Substitutions in an antibody Fv against the RimM PRC barrel

The starting design is an antibody Fv with no reliably predicted position on its target, the PRC barrel domain of ribosome maturation factor RimM from Rhodopseudomonas palustris. All structures here, like all gains, losses and neutral effects, are computational estimates rather than measurements.

Target: EGEYYHADLIGLAAVTAAGEPLGKVAAIHNFGAGDIIEIAPPSGPTLLLPFTNAVVPTVDLEGGRVVIEMPGEI

Starting design: VH: QVQLVQSGAEVKKPGSSVKVSCKASGGSFDDYAISWVRQAPGQGLEYLGYIIAIIDIIRYNQKFKGRVTITADKSTSTAYMELSSLRSEDTAVYYCARDPIFYPSLSGLAYWGQGTMVTVSS VL: DVVMTQSPLSLPVTLGQPASISCRSSQSLLNSNGNNYLYWFQQRPGQSPRRLIYKASNLDSGVPDRFSGSGSGTDFTLKISRVEAEDVGVYYCMQSFEHPYTFGQGTKLEIK

The predicted pose of the binder on its target:
């Protein structure tokens, strides 16, 4: 995951594994022990999630989306 | 077990400033937002703002524009709220409250400190 | 700012009887993910607020099941199925849908 990957992720659609829309990627926050992905839904507060392979198993730049495994809902 | 321990009561003169501390224990400071809420005697609750220290996000209630400053020291797991240009109307109990920032416990002020009484009188 | 309106503001209740508190918001608190960003707090005399209900209907750990929350969008209700002496205090609703977070005026529950 390079620096240009972070810029390429901004604006991508965020969806669940079932394809349900969650919103769009608003920011990637770099933090010492790892990264945090911020997802802006169409309305309401943004979501902050650990940017890990477990939570974000798929980054599909060609398809314009990221797949999110929501922690604690499954 | 999550605990928020606040600094002690303060008596201040109008025009001065007060800085209230809120020390978090029983968990990592990195995963939490710290919010500040006040309650004037006999009155309801009023939200001041929050900080998410790990990503340096700070949001203020614009009602307090220019008077409130929220900071944190990650090394001591302590958040601070400073209110300047104090008026008698700022007499209140000031609470910190903590909420996990990651889903599913996003927002909602799950844990509260014991409160800090700030009295503004001449 | 989102305006939160509670009713009643004063609620005298006989021990063992039900109590119901209403909270209405000036805009919908329902997110596209199906969550209502509405919370209920209890403040016993001389104590800090304590969260009872999160996301409109979810009971916090350690809160007695005689408490329940319901509603969606703009209209929400906190119910106590059988009021006990320890339930005396002020109850607040709060929204976290939009910054700044805002509270209702409070409902003072008293035993009559």
């Amino acid at each position: 995951e390079g620096e240009y990957y972070h810029a390429d992720l901004i604006g991508l659609a965020a969806v669940t594994a079932a394809g349900e829309p969650l919103g769009k990627v608003a920011a990637i926050h770099n933090f010492g022990a790892g990264d945090i992905i911020e997802i802006a839904p169409p309305s309401g507060p943004t979501l902050l999630l650990p940017f890990t392979n477990a939570v974000v198993p798929t980054v599909d730049l060609e398809g314009g989306r990221v797949v999110i495994e929501m922690p604690g809902e499954i | 077990q999550v605990q928020l321990v606040q600094s002690g009561a303060e008596v201040k003169k109008p025009g001065s400033s007060v800085k209230v501390s809120c020390k978090a224990s029983g968990g990592s400071f990195d995963d939490y937002a710290i919010s500040w809420v006040r309650q004037a005697p006999g009155q309801g609750l009023e939200y001041l703002g929050y900080i998410i220290a790990i990503i340096d996000i700070i949001r203020y209630n614009q009602k307090f524009k220019g008077r409130v400053t929220i900071t944190a020291d990650k090394s001591t797991s302590t958040a601070y709220m400073e209110l300047s240009s104090l008026r008698s109307e700022d007499t209140a109990v000031y609470y910190c409250a903590r909420d996990p920032i990651f889903y599913p416990s996003l927002s909602g002020l799950a844990y509260w400190g014991q409160g800090t009484m700030v009295t503004v009188s001449s | 700012d989102v305006v939160m309106t509670q009713s009643p503001l004063s609620l005298p209740v006989t021990l063992g009887q039900p109590a119901s508190i209403s909270c209405r918001s000036s805009q919908s608190l329902l997110n596209s993910n199906g969550n209502n960003y509405l919370y209920w707090f209890q403040q016993r005399p001389g104590q800090s607020p304590r969260r009872l209900i999160y996301k409109a209907s979810n009971l916090d750990s350690g809160v007695p099941d005689r408490f329940s929350g319901s509603g969606s969008g703009t209209d929400f209700t906190l119910k106590i199925s059988r009021v006990e002496a320890e339930d005396v205090g002020v109850y607040y609703c709060m929204q976290s849908f939009e910054h700044p977070y805002t509270f209702g005026q409070g409902t003072k529950l008293e035993i009559k």

Binder residues are labelled heavy or light and numbered sequentially along each chain. Each trial modifies the baseline, meaning the best design so far.

In trial 1, the heavy I54V/I57R/S105G variant is predicted to bind far better, and it becomes the baseline. The Fv now has a defined placement. In CDR-H2, heavy V54 rests against target F31 and I36, while heavy R57 forms a salt bridge with target E38, which isoleucine cannot do. Heavy G105 in CDR-H3 makes no lasting contact. A charge pair near a hydrophobic patch plausibly anchors the binder, though the substitutions' effects cannot be separated.

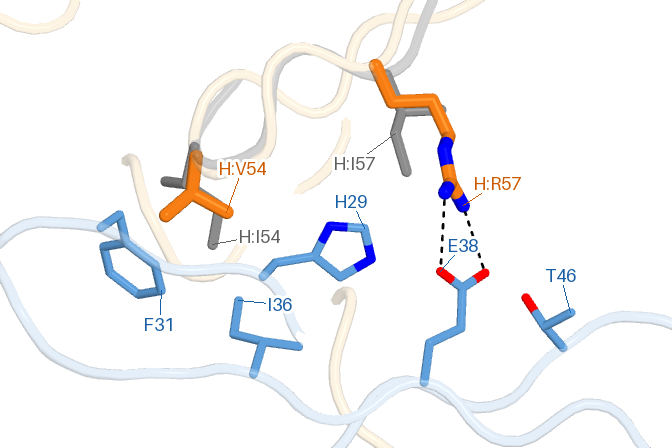
Heavy I54V/I57R near target F31, I36 and E38, with old side chains gray, new ones orange and target residues blue. Dashes in these pictures mark polar contacts in a single prediction; some don't hold up in repeat predictions, and the text doesn't count them.

In trial 2, heavy R57S/I101W with light L30H is predicted to yield a far looser binder. The complex loses its reliable placement. Serine cannot keep the salt bridge to target E38, and tryptophan may be too bulky where heavy I101 meets target L48. Light L30 only grazes target S43 in the baseline, making it a less likely cause.

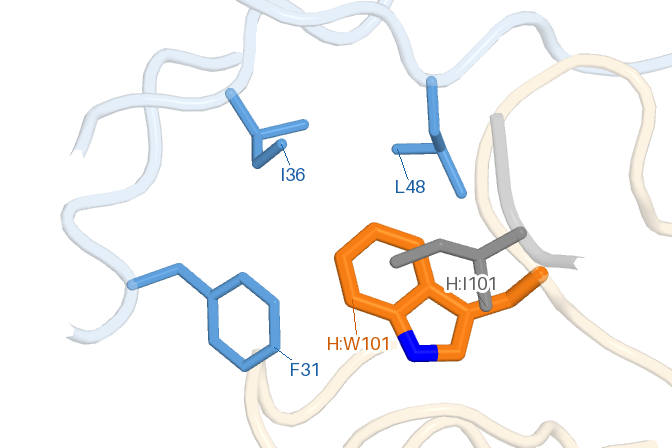
Heavy I101W with target F31, I36 and L48.

For trial 3, heavy I101G/F102P/P104L, computed affinity falls far below the baseline. Heavy G101 gives up target L48. Heavy F102 spans target I36, L48, L49 and P50, whereas proline reaches only I36. Heavy L104 adds a backbone hydrogen bond with target L48 and packing against P71 and E73, apparently too little to replace the lost hydrophobic cover.

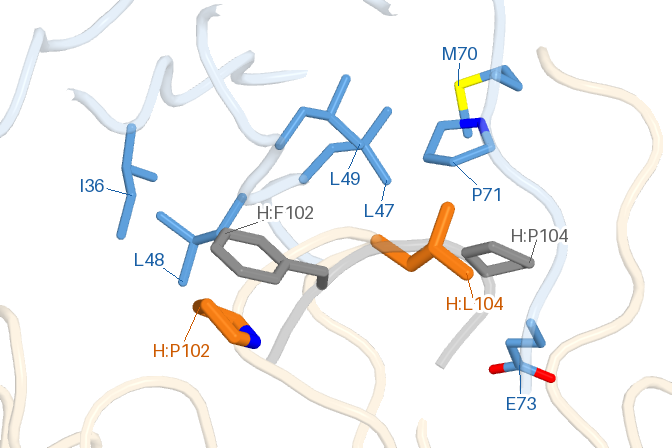
Heavy F102P/P104L with target I36, L48, L49, P71 and E73.

In trial 4, with heavy S28N/P104Y and light Y37F, modelled binding improves, and all three substitutions are kept. Heavy P104 only brushes target G72, but tyrosine lies against target L47, plausibly extending the hydrophobic interface. Light residue 37 meets target P45 with or without its hydroxyl, and heavy residue 28 has no steady contact in either form.

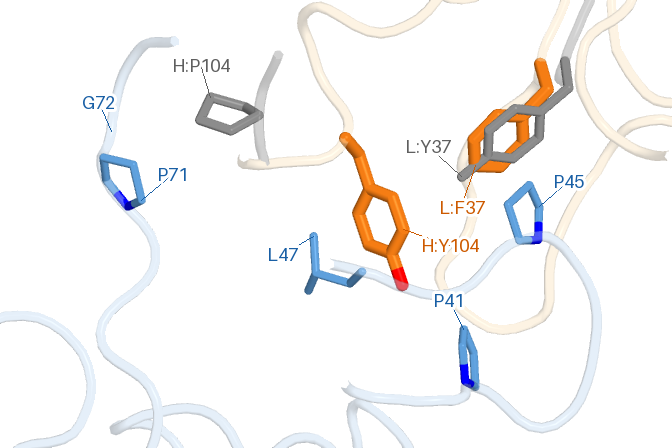
Heavy P104Y and light Y37F with target P45, L47 and G72.

In trial 5, heavy F102S/Y104V/G105M is expected to give a much looser binder. Heavy S102 retains only target P50, and heavy M105 takes over target L47 from residue 104. Unchanged neighbours suffer too: heavy I101 leaves target L48, and heavy Y103 loses both its backbone hydrogen bond to that residue and its contact with target L49. The aromatic rings may therefore help position the whole loop.

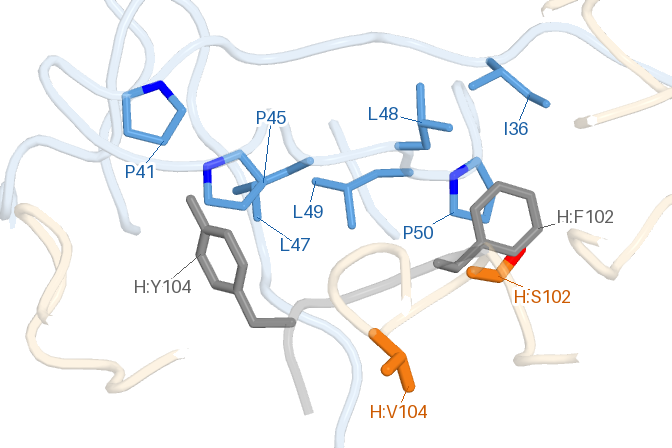
Heavy F102S/Y104V with target I36 and L47 through P50.

For trial 6, heavy S107G with light N31D, predicted affinity rises, making this the new baseline. Neither position engages the target closely, although light D31 skims target S43, G44 and P45. Next door, light S32 gains hydrogen bonds to the backbone of target S43. The benefit may be indirect, arising from how the loops settle.

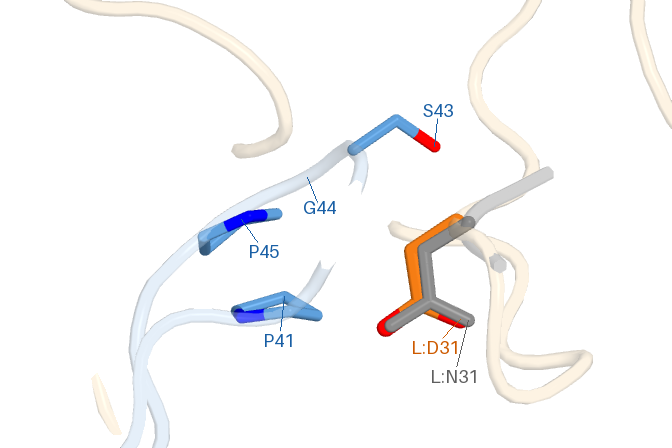
Light N31D with target S43, G44 and P45.

In trial 7, the light N58K/F97V variant is predicted to bind about as well as the baseline, which stays in place. Light K58 gains a hydrogen bond to the backbone of target I74, while light V97 keeps target P45 but loses G44. These changes may offset each other, or each may matter little.

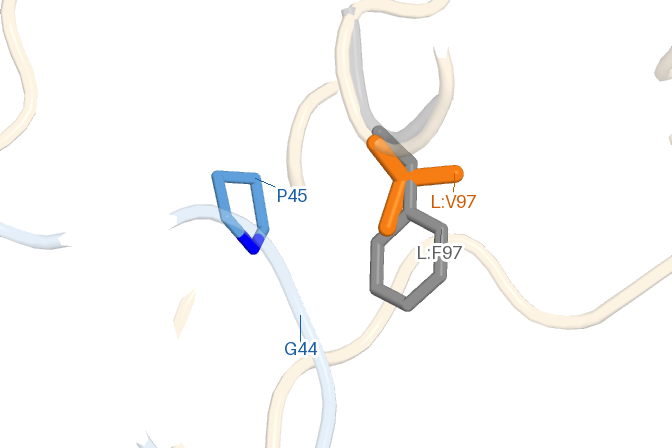
Light F97V with target G44 and P45.

In trial 8, light N58G/F97A yields a binder computed to be roughly equivalent to the baseline, and it is not kept. Light residue 58 still lacks a steady contact, and light A97 hardly reaches target P45. Together with the valine result, this suggests that the ring of light F97 contributes little despite touching the target.

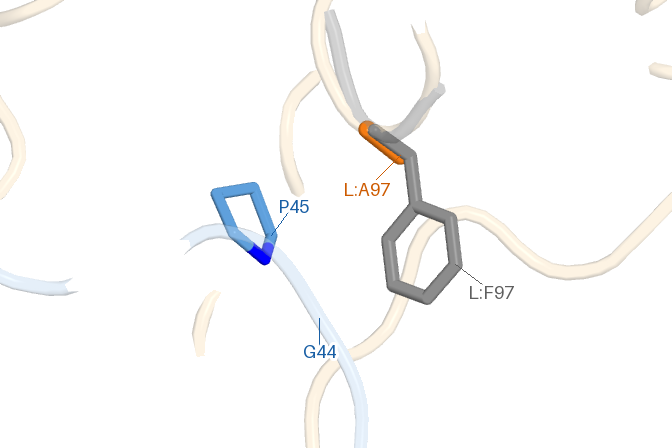
Light F97A with target G44 and P45.

For trial 9, light N33R/Y54V, expected affinity is essentially unchanged, and the baseline stands. Light R33 stays against target L22 but trades asparagine's hydrogen bond to that backbone for salt bridges with target E20 and E73. Light residue 54, in the framework, has no steady contact either way. Exposed charge pairs often barely repay the cost of shedding water, which may apply here.

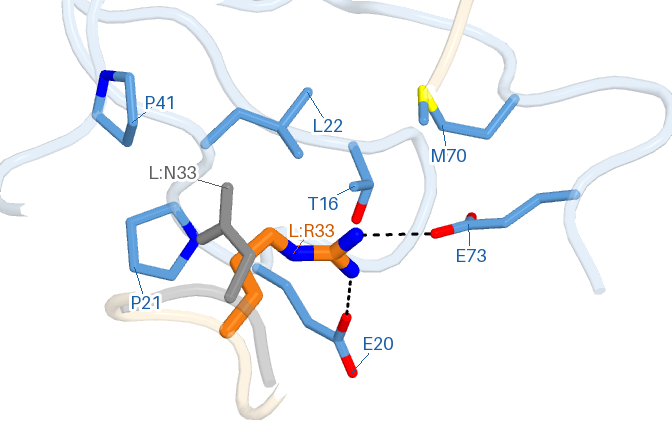
Light N33R with target E20, L22 and E73.

In trial 10, predicted binding deteriorates for the light F37M/S96G variant. Light M37 still lies against target P45, and light residue 96 still grazes it, so the local contacts do not explain the decline. Farther away, heavy Y104 moves from target L47 to M70 and light N33 leaves target L22, hinting at a wider rearrangement.

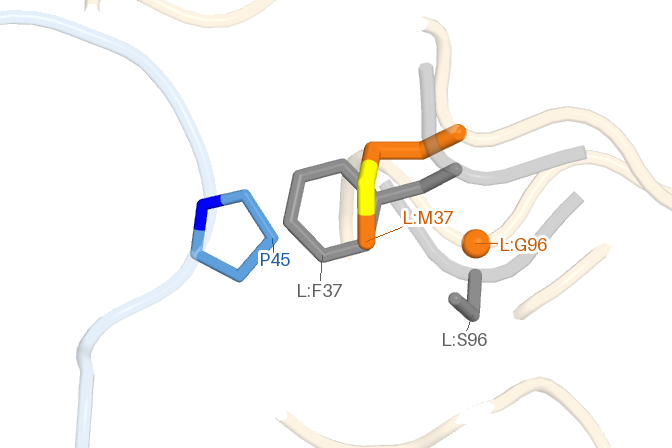
Light F37M/S96G with target P45.

In trial 11, heavy I101W/Y104D with light D31W is modelled as a far looser binder. No dependable placement remains. Aspartate brings a charge to where heavy Y104 covers hydrophobic target L47, and either tryptophan could crowd the interface. Both trials containing heavy I101W lose their placement, although neither tests it alone.

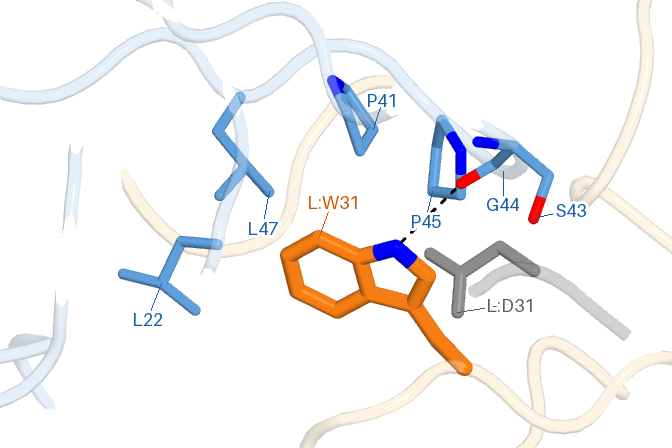
Light D31W with target S43, G44 and P45.

For trial 12, heavy Y104A with light S32L, computed affinity declines from the baseline. Heavy A104 scarcely reaches target L47. Light L32 keeps target P42 but loses the hydrogen bonds to target S43, and light N33 lets go of target L22. From this trial alone, either substitution could be responsible.

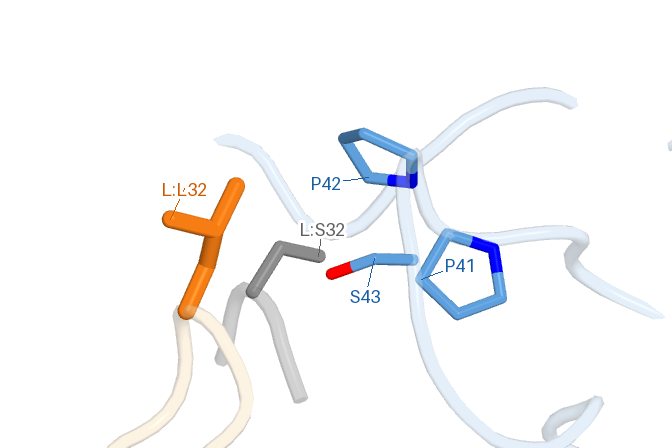
Light S32L with target P41, P42 and S43.

In trial 13, with heavy I52V/F102V and light N33Y, predicted binding deteriorates sharply. The Fv shifts, and neither valine holds a steady contact. Heavy I52 only brushes target L48 in the baseline, so losing the broad packing of heavy F102 is the likelier cause. Light Y33 adds contacts with target P41, L47 and I74 without rescuing the design.

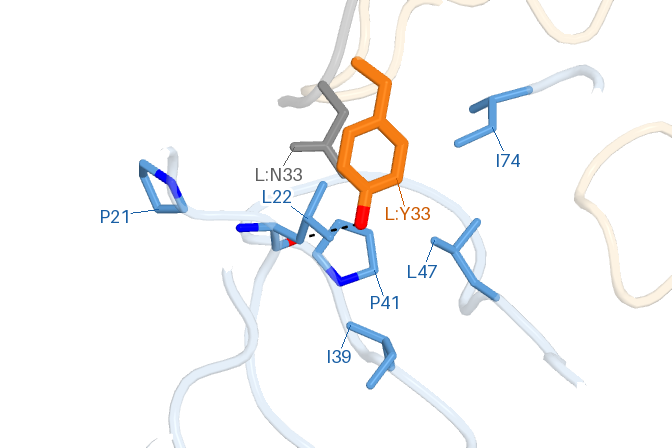
Light N33Y with target L22, P41, L47 and I74.

In trial 14, heavy D30V with light S32I is predicted to yield a binder comparable to the baseline, and it is not adopted. Heavy V30 just reaches target F31. Light I32 loses the hydrogen bonds to target S43 but keeps P42 and adds L22, while light N33 moves its hydrogen bond to target P21. The bonds to target S43 thus seem replaceable, which points tentatively to heavy Y104A in trial 12.

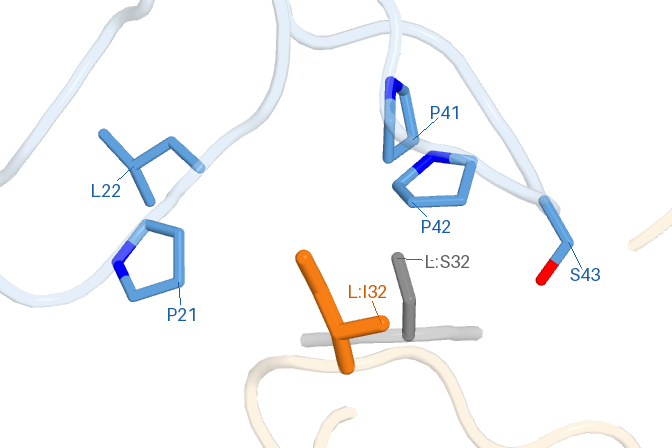
Light S32I with target P21, L22, P42 and S43.

The best design overall comes from trial 6. It carries heavy S28N/I54V/I57R/P104Y/S105G/S107G and light N31D/Y37F, has a confidently modelled interface, and is predicted to bind far better than the start.

Final design: VH: QVQLVQSGAEVKKPGSSVKVSCKASGGNFDDYAISWVRQAPGQGLEYLGYIIAVIDRIRYNQKFKGRVTITADKSTSTAYMELSSLRSEDTAVYYCARDPIFYYGLGGLAYWGQGTMVTVSS VL: DVVMTQSPLSLPVTLGQPASISCRSSQSLLDSNGNNFLYWFQQRPGQSPRRLIYKASNLDSGVPDRFSGSGSGTDFTLKISRVEAEDVGVYYCMQSFEHPYTFGQGTKLEIK

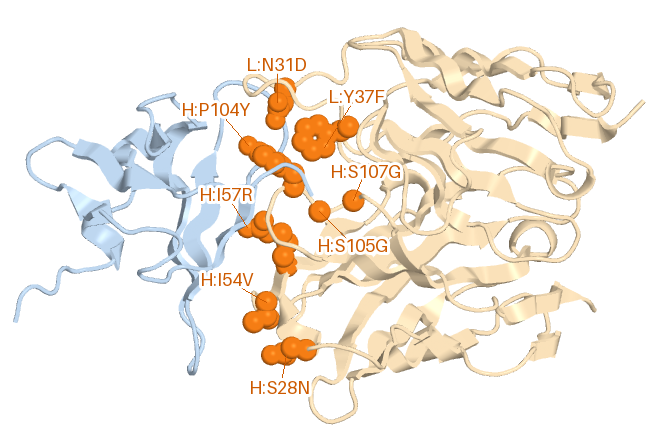
The final complex, with the target pale blue, the binder pale orange and side chains that differ from the start as orange spheres.

Against this target, the predictions favor a hydrophobic CDR-H3 laid along the strand from target L47 to P50. Heavy I101 meets target L48, heavy F102 spreads its ring over target I36 and L48 through P50, heavy Y103 pairs its backbone with target L48, and heavy Y104 covers target L47. Around this core, they favor positively charged heavy R57 facing target E38, hydrophobic heavy I55 against target H29, and aromatic light F37 against target P45. Light positions 32, 33 and 97 appear more tolerant.

Because substitutions always come in groups here, these preferences are inferences. The predictions argue against removing the ring at heavy 102, placing glycine or tryptophan at heavy 101, and putting a small or acidic residue at heavy 104. Extra contacts at the rim do not appear to compensate for a disrupted core.